# Nanobody mutations against a FlgD Ig-like domain-containing protein

The target is a FlgD Ig-like domain-containing protein from unclassified Candidatus Stahlbacteria.

Target sequence: MKKILLFFLLFTFSGCDIVEVETKGIIKNLRFSPSAFDPYRGNTKIRYSLSKSATVTIWIERDEKLVRNIATDIKETQGTHEHSWLGGDNTQHFVSVGTYIGVVVTGDERGEATVEVFHW

Starting nanobody, numbered sequentially along the chain: QVQLVESGGGLVQAGDSLTLSCAASGRTFSDYVVGWFRQHPGKEREFVASIDSSGDSTYYADSVKGRFTISRDDVKNMVYLQMNSLKPEDTAVYYCAADRVDILTMPRMAYRYWGQGTQVTVSS

Modelled complex:
């Protein structure tokens, strides 16, 4: 489970206590763009930022089962990254309608985002 | 909802062999990649070996290649780690881990199901 500490400004004049937001992971802003798509008409991209260089593994799953390998043990620099998913499984078939999870893993962190697949 | 129990740990002398077992319950291993990890005192769990769901491919940490062998028996719902030529540096708590995402080189943080561990101690 990803822990995110929200920054709250405690407003006292003489004893201002600022609770710093400590973001513990190096994976930031993990999401799909678009967050819903029809594989017969388009694709989506899993997008995130790295706060430092890392080796990442990325896949799509549903019900804890592998749907598609996106990237395995790739080295990525600090900054923003994106990877396409065309809505296919590892056997080149379009997946069924429903909710899918994209997973990004480093050696120290796991991040997840959801994407909805629909068919017009 | 797979539950994992390791067994076979103990105290041995350098040069000895030992077989660790990982039994699954609740679900069979047949859809799972299975890995062995170990944890030295004060350190994070480190990868030892893994085997894919079919048993066709295995992967080993450099420190154990040629000495350790991972295998599976899906009829018995067991995964084994045969450890030969044990060294004092192999002393650790050994953990079995499994996941239905069948990627052989999964890092530690990718595995969702873990056993409670079995101690292996290798005396000089």
């Amino acid at each position: 489970m990803k822990k995110i500490l929200l920054f709250f400004l405690l407003f006292t004049f003489s004893g201002c206590d600022i609770v710093e937001v400590e973001t513990k992971g190096i994976i930031k802003n993990l999401r799909f763009s678009p967050s819903a798509f029809d594989p017969y008409r388009g694709n989506t991209k899993i997008r995130y930022s790295l706060s430092k260089s890392a080796t990442v593994t990325i896949w799509i799953e549903r019900d804890e089962k592998l749907v598609r390998n996106i990237a395995t043990d790739i080295k990525e620099t600090q900054g923003t990254h994106e990877h396409s998913w065309l809505g296919g499984d590892n056997t080149q078939h379009f997946v069924s309608v429903g909710t899918y999870i994209g997973v990004v893993v480093t050696g120290d962190e796991r991040g997840e985002a959801t994407v909805e697949v629909f068919h017009w | 909802q797979v539950q994992l129990v390791e067994s076979g740990g103990g105290l041995v002398q350098a040069g000895d062999s030992l077989t660790l077992s990982c039994a699954a319950s609740g679900r069979t291993f047949s859809d799972y990649v299975v890995g062995w990890f170990r944890q030295h005192p004060g350190k994070e769990r480190e990868f030892v070996a893994s085997i894919d769901s079919s048993g066709d491919s295995t992967y080993y940490a450099d420190s154990v290649k040629g000495r350790f062998t991972i295998s599976r028996d899906d009829v018995k719902n067991m995964v084994y780690l045969q450890m030969n030529s044990l060294k004092p540096e192999d002393t650790a708590v050994y953990y079995c881990a499994a996941d239905r995402v069948d990627i052989l080189t999964m890092p530690r943080m990718a595995y969702r199901y873990w056993g409670q561990g079995t101690q292996v101690t290798v005396s000089s």

All structures and changes in binding described here are computed, and none has been confirmed by measurement.

## CDR3 and the target's Glu61 to Asp73 stretch

Round 1. If D102S is made in the binder's CDR3 loop, the binder is predicted to bind the target better. Aspartate and serine both only graze the target's Leu66. Nearby, binder Val101 gains contact with target Glu64, and binder Met109 replaces Pro107 against target Val105. Removing a negative charge may help near this acidic surface, though the contacts at 102 do not explain the gain. D102S becomes the parent, the design on which further mutations are made.

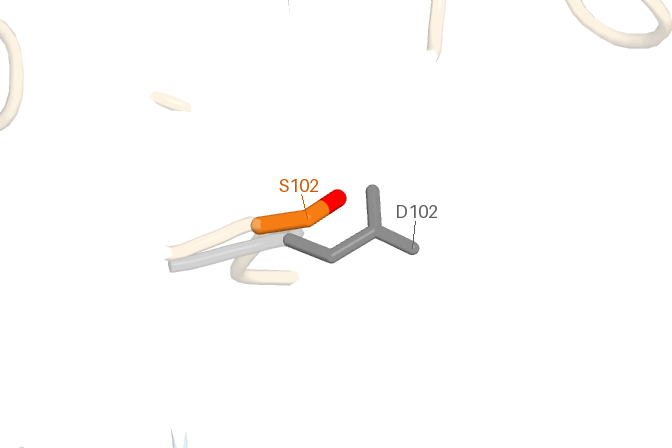
D102S, with no target residue close enough to draw; close-ups show the old side chain in gray, the new one in orange and target residues in blue. Throughout, dashed lines are the polar contacts of just the one model drawn; the text counts only contacts that most of the models share.

Round 2. Of the parent and the R112M variant, the better predicted binder is the parent, by far. Binder Arg112 forms a salt bridge with target Glu61 and lies against target Glu64 and Arg110, despite sharing the latter's charge. With methionine, the binder cannot be placed reliably. Methionine is long but neutral, so the missing salt bridge is a likely cause.

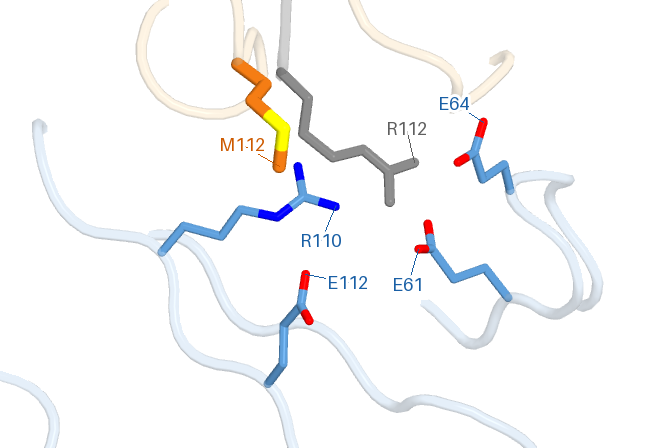
R112M with target Glu61, Glu64, Arg110 and Glu112.

Round 3. There is reason to expect that S102G makes binding weaker. The serine's faint contact with target Leu66 disappears, and neighbouring binder Val101 loses target Glu61, Glu64 and Lys65, although binder Pro107 regains target Val105. Glycine may loosen the backbone that holds Val101 in place. Ser102 stays.

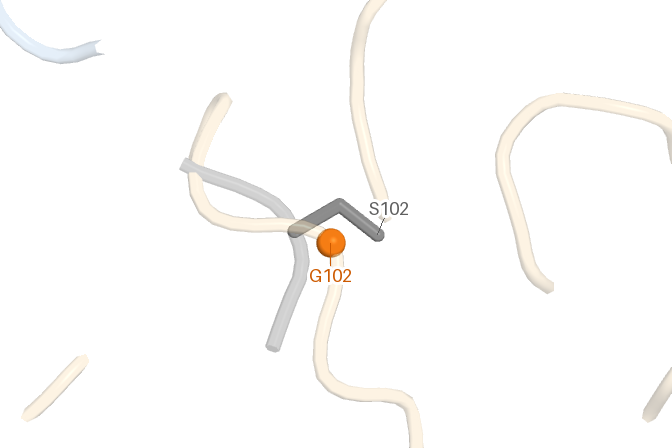
S102G, with no target residue close enough to draw.

Round 4. The T105S substitution is predicted to reduce affinity sharply. Binder Thr105 makes a hydrogen bond to target Asp73, while the serine variant has no dependable bound structure. Serine keeps the hydroxyl, so that bond alone does not explain the loss. Threonine's extra methyl group may orient the hydroxyl or steady the loop.

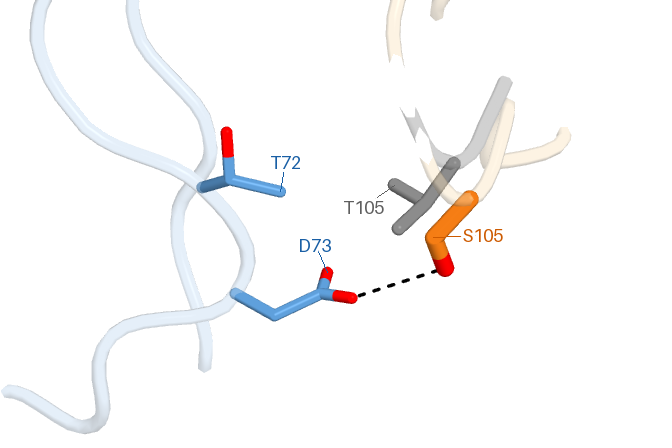
T105S with target Thr72 and Asp73.

Round 5. If R112H is made, the binder is expected to bind far worse. No convincing complex emerges. Histidine is shorter than arginine and mostly uncharged at neutral pH, so, like methionine, it probably cannot replace the salt bridge to target Glu61. The parent still carries D102S alone.

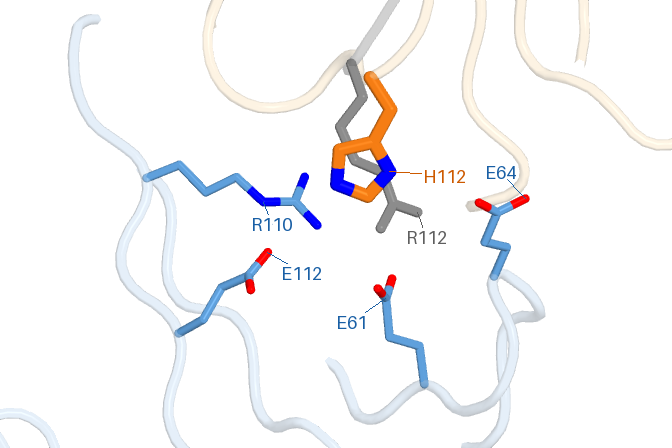
R112H with target Glu61, Glu64, Arg110 and Glu112.

## The target's Trp59 face and Val105 to Arg110 hairpin

Round 6. Between the parent and the S102Y/M109Y variant, the prediction strongly favors the parent. Binder Met109 lies along target Val105, Asp108, Glu109 and Arg110, with a backbone hydrogen bond to Arg110, while Ser102 is at the edge of the interface. The variant's position on the target is unresolved. Either bulky ring could be responsible, and this round cannot separate them.

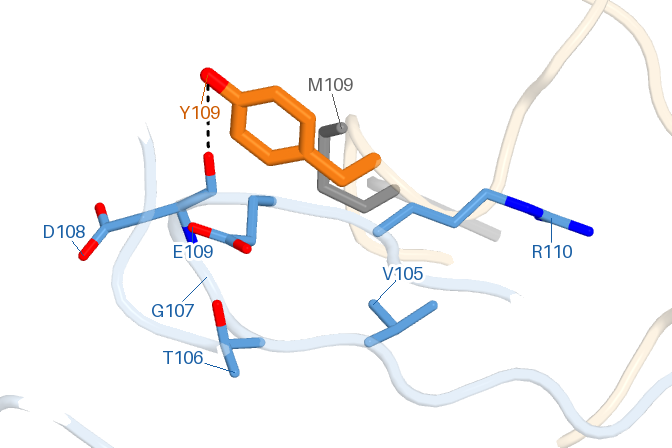
M109Y with the target's Val105 to Arg110 segment.

Round 7. There is reason to expect that V101W/Y113R makes binding much weaker. Binder Val101 nestles among target Trp59, Glu61, Glu64, Lys65 and Leu66, and binder Tyr113 rests against Glu64 and hydrogen bonds to it. No trustworthy arrangement is found for the variant. Tryptophan may overfill the valine's site, but the loss of the tyrosine could also contribute.

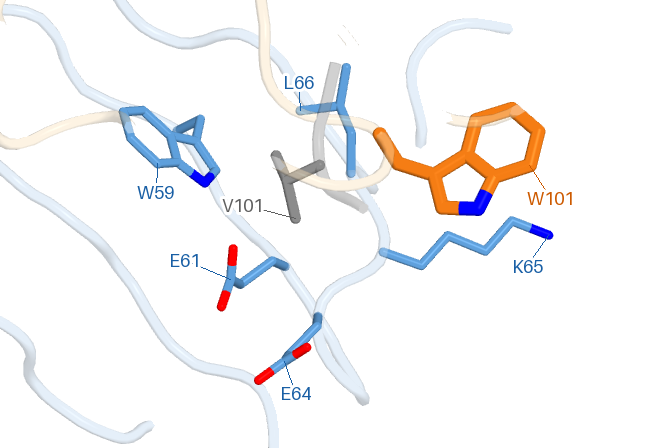
V101W with target Trp59, Glu61, Glu64, Lys65 and Leu66.

Round 8. The I103N substitution greatly reduces predicted affinity. Binder Ile103 covers target Trp59 and Leu66, and with asparagine the model settles on no clear binding mode. A small polar amide is probably a poor partner for an indole ring and a leucine, which offer mainly nonpolar surface.

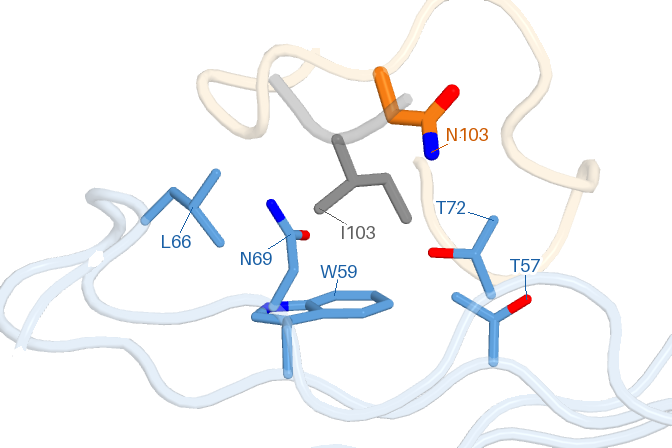
I103N with target Thr57, Trp59, Leu66, Asn69 and Thr72.

Round 9. If V101H is made, binding is predicted to be far worse. The valine's fit between target Trp59 and Leu66 gives way to a complex too uncertain to interpret. This single mutation shows that position 101 is sensitive on its own, plausibly because a larger, polar ring does not fit where a compact branched side chain does.

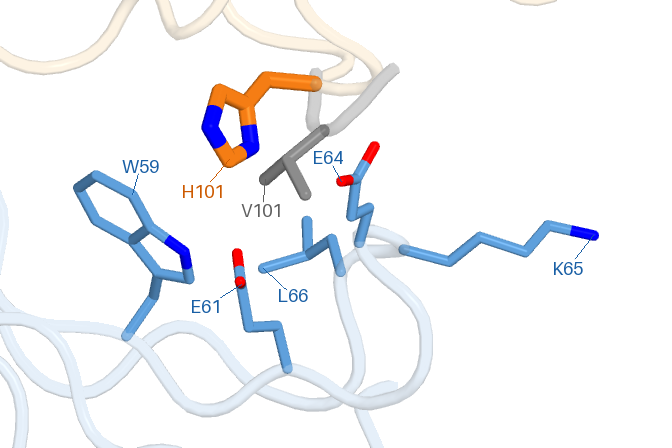
V101H with target Trp59, Glu61, Glu64, Lys65 and Leu66.

Round 10. Of the parent and the M109E variant, the parent is predicted to be much the better binder. The variant yields no reliable model of the complex. Glutamate would put a negative charge beside the target's Asp108 and Glu109 and offer less nonpolar surface to its Val105, which may outweigh any attraction to target Arg110. The parent is unchanged.

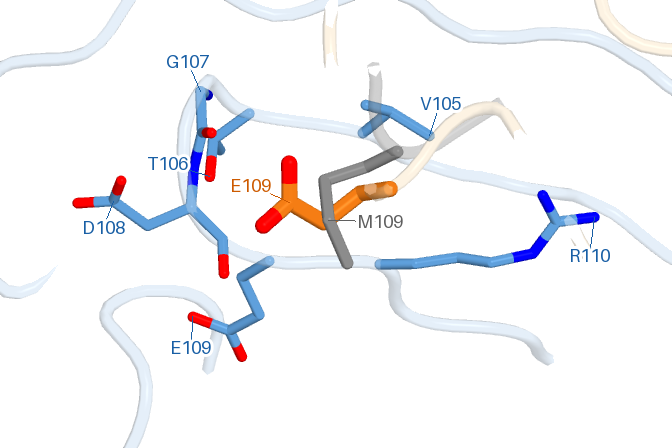
M109E with the target's Val105 to Arg110 segment.

## The ends of CDR3 and the target's Glu61 to Leu66 turn

Round 11. There is reason to expect that R112K/Y113Q weakens binding severely. The parent's side chains engage target Glu61 and Glu64, whereas the variant cannot be positioned with any certainty. Lysine keeps the charge but lacks arginine's flat, forked tip, and glutamine can hydrogen bond but has no ring. Preserving those broad properties appears insufficient, though either mutation could be the cause.

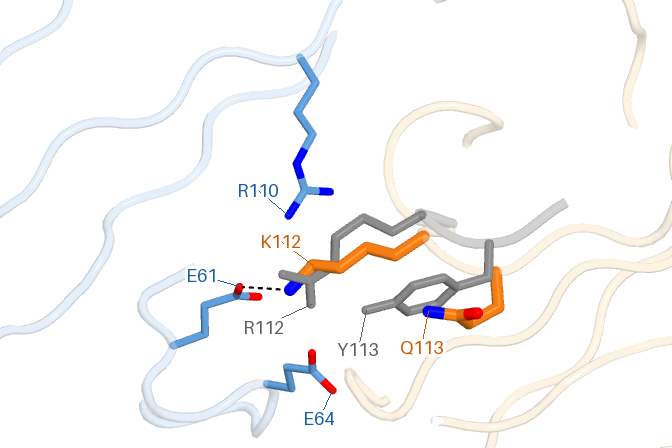
R112K/Y113Q with target Glu61, Glu64 and Arg110.

Round 12. The R100I/R112K pair is predicted to lower affinity greatly. Binder Arg100 lies against target Glu64 and Lys65, close to the lysine's positive charge. Isoleucine would remove that repulsion, yet no credible complex results. R112K is shared with the previous round, which makes it a suspect without isolating it.

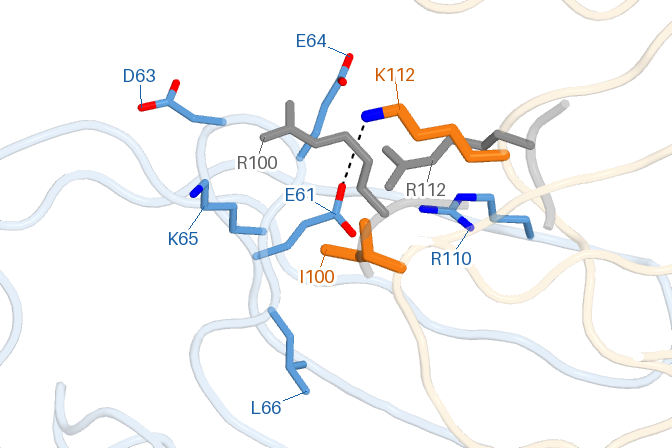
R100I/R112K with target Glu61, Asp63, Glu64, Lys65, Leu66 and Arg110.

Round 13. If R100N/V101A is made, the binder is expected to bind worse. Asn100 only brushes target Glu64, Lys65 and Leu66. Ala101 keeps target Glu61, Glu64 and Lys65 but loses Trp59 and Leu66. Binder Ile103 also leaves Trp59 for target Thr57 and Thr72, and Pro107 replaces Met109 against target Val105. The smaller side chains still allow a defined complex, and the thinner cover over Trp59 is a plausible cost, although the two mutations cannot be judged separately.

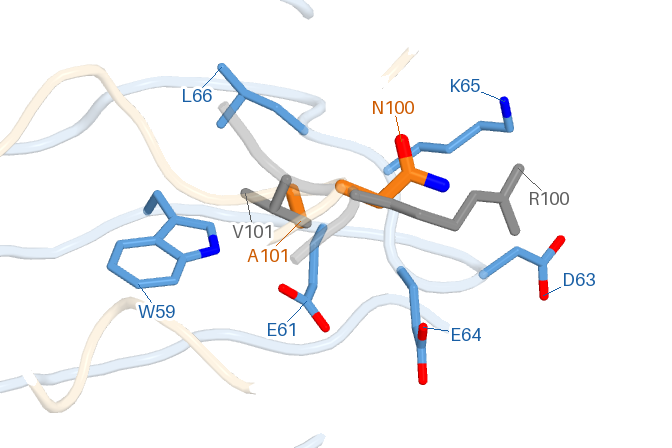
R100N/V101A with target Trp59, Glu61, Asp63, Glu64, Lys65 and Leu66.

Round 14. Between the parent and the I103Y/R112G variant, the far better predicted binder is the parent. The variant finds no well-defined seat on the target. Glycine removes the salt bridge to target Glu61, and tyrosine may crowd target Trp59 and Leu66. Given the earlier single mutations at 112, glycine could account for the whole loss. D102S remains the only mutation carried forward.

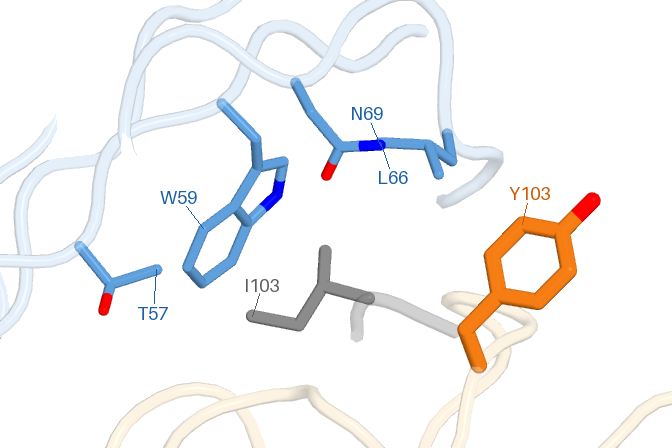
I103Y, with the variant laid onto the parent's pose, beside target Thr57, Trp59, Leu66 and Asn69.

## The middle of CDR3 and the target's strands

Round 15. There is reason to expect that M106R/P107L makes binding much stronger. In the parent, binder Met106 has no consistent partner and Pro107 only skims target Val105. Arg106 now forms a salt bridge and a backbone hydrogen bond with target Asp73, while Leu107 settles against target Thr55, Val56, Thr57, Val105 and Thr106. Binder Thr105 adds a hydrogen bond to target Thr57.

In exchange, binder Arg100 and Val101 lose target Glu64, and binder Ala110 loses its backbone hydrogen bond to target Arg110. The new charge pairing and nonpolar contact probably outweigh these losses, though their shares of the gain are unknown. D102S/M106R/P107L becomes the parent.

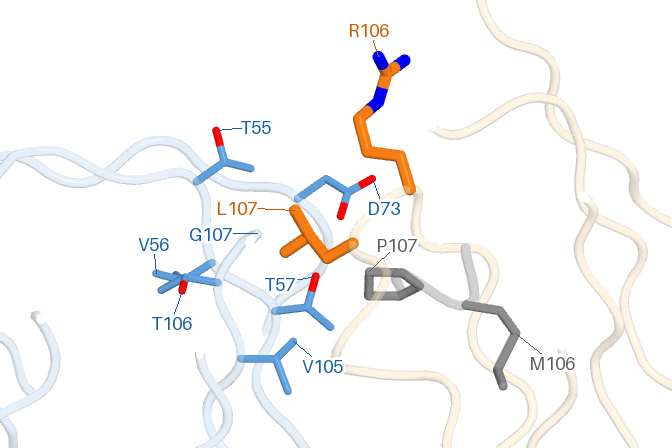
M106R/P107L with target Thr55, Val56, Thr57, Asp73, Val105, Thr106 and Gly107.

Round 16. The V101L substitution is predicted to cut affinity steeply. Leucine retains target Trp59 but loses Glu61, Lys65 and Leu66, while binder Ile103 picks up target Asn69. Since leucine is also nonpolar, the problem is probably shape. Together with the other variants at 101, this suggests a site closely matched to valine.

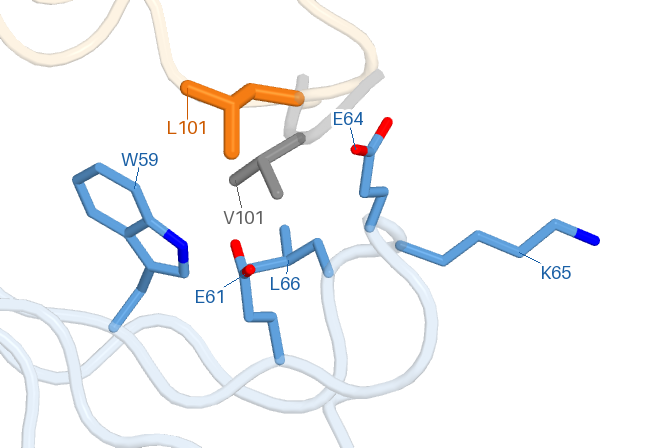
V101L with target Trp59, Glu61, Glu64, Lys65 and Leu66.

Round 17. If L107T is made, the binder is predicted to bind far worse. Threonine hydrogen bonds to target Thr57 and Asp73 and stays against Val105 and Thr106, but gives up leucine's packing with Thr55, Val56 and Thr57. Binder Arg108 gains some contact with target Gly107. The new hydrogen bonds apparently do not repay the lost nonpolar burial, and this single mutation shows that Leu107 matters in the modelled parent.

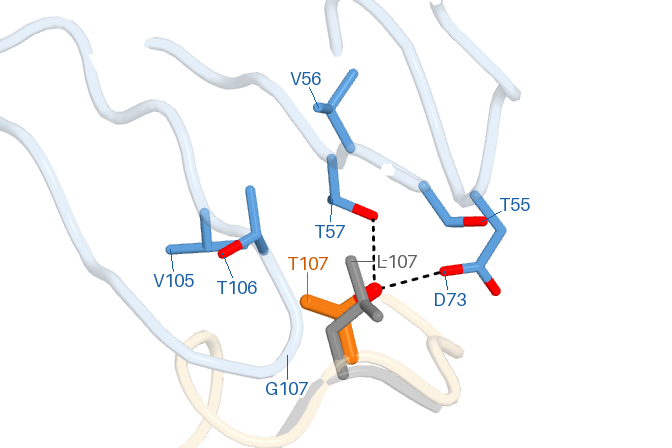
L107T with target Thr55, Val56, Thr57, Asp73, Val105, Thr106 and Gly107.

Round 18. Of the parent and the L107A/M109E variant, the parent has much the stronger predicted binding. Ala107 makes only glancing contact with target Asp73, Val105 and Thr106. The binder's new Glu109 keeps most of methionine's contacts, including the backbone hydrogen bond to target Arg110, but no longer lies against that residue and sits beside the acidic target Asp108 and Glu109. Both lost packing and charge repulsion may contribute.

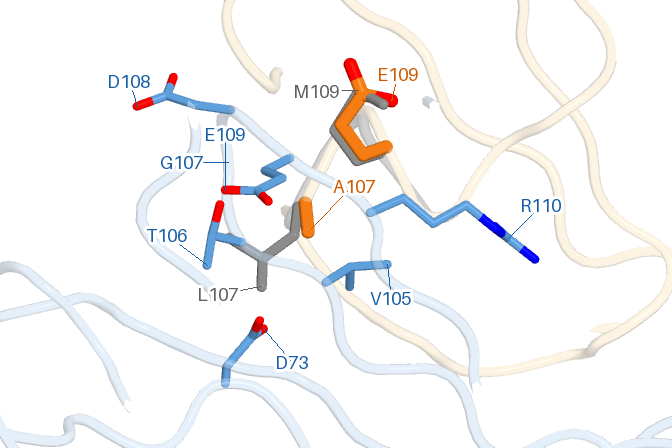
L107A/M109E with target Asp73 and the target's Val105 to Arg110 segment.

## What the target wants from a binder

The best design overall is D102S/M106R/P107L, from round 15. It is predicted to bind far better than the starting nanobody, and its modelled interface is moderately confident.

Final sequence: QVQLVESGGGLVQAGDSLTLSCAASGRTFSDYVVGWFRQHPGKEREFVASIDSSGDSTYYADSVKGRFTISRDDVKNMVYLQMNSLKPEDTAVYYCAADRVSILTRLRMAYRYWGQGTQVTVSS

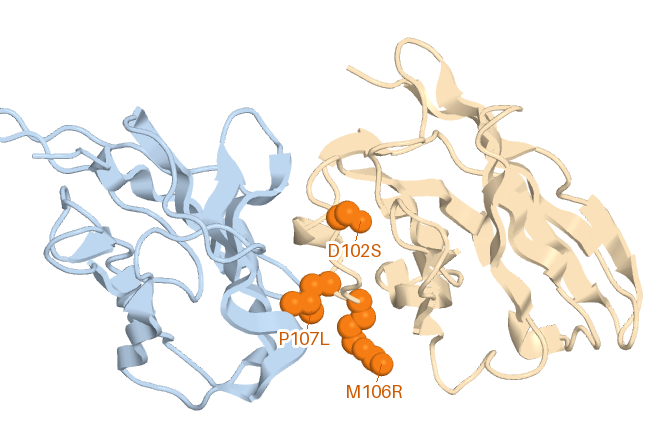
The final complex, with the target in pale blue, the binder in pale orange and the side chains that differ from the start as orange spheres.

The predictions favor an interface carried by CDR3, with closely fitted nonpolar side chains. Binder position 101 wants a compact valine and 103 an aliphatic residue such as isoleucine, both over target Trp59 and Leu66. Position 107 wants leucine's bulk between the target's Thr55 to Thr57 strand and Val105, and 109 suits a flexible, neutral methionine along target Val105 to Arg110.

Around these, the favored design pairs binder arginines with target acids: Arg112 with Glu61, Arg106 with Asp73 and Arg108 with Asp108. Only Arg112 is tested by single mutations. Binder Thr105 hydrogen bonds to target Thr57 and Asp73, Tyr113 does so to target Glu64, and a small, neutral serine does best among the residues tried at 102.

The predictions argue against larger side chains at 101, glycine at 102, small polar residues at 103 or 107, a negative charge at 109 and the loss of arginine at 112. Even swaps as mild as V101L and T105S carry large predicted costs. The favored mutations all fall at positions that scarcely touch the target in their parent, and they leave the established anchors in place.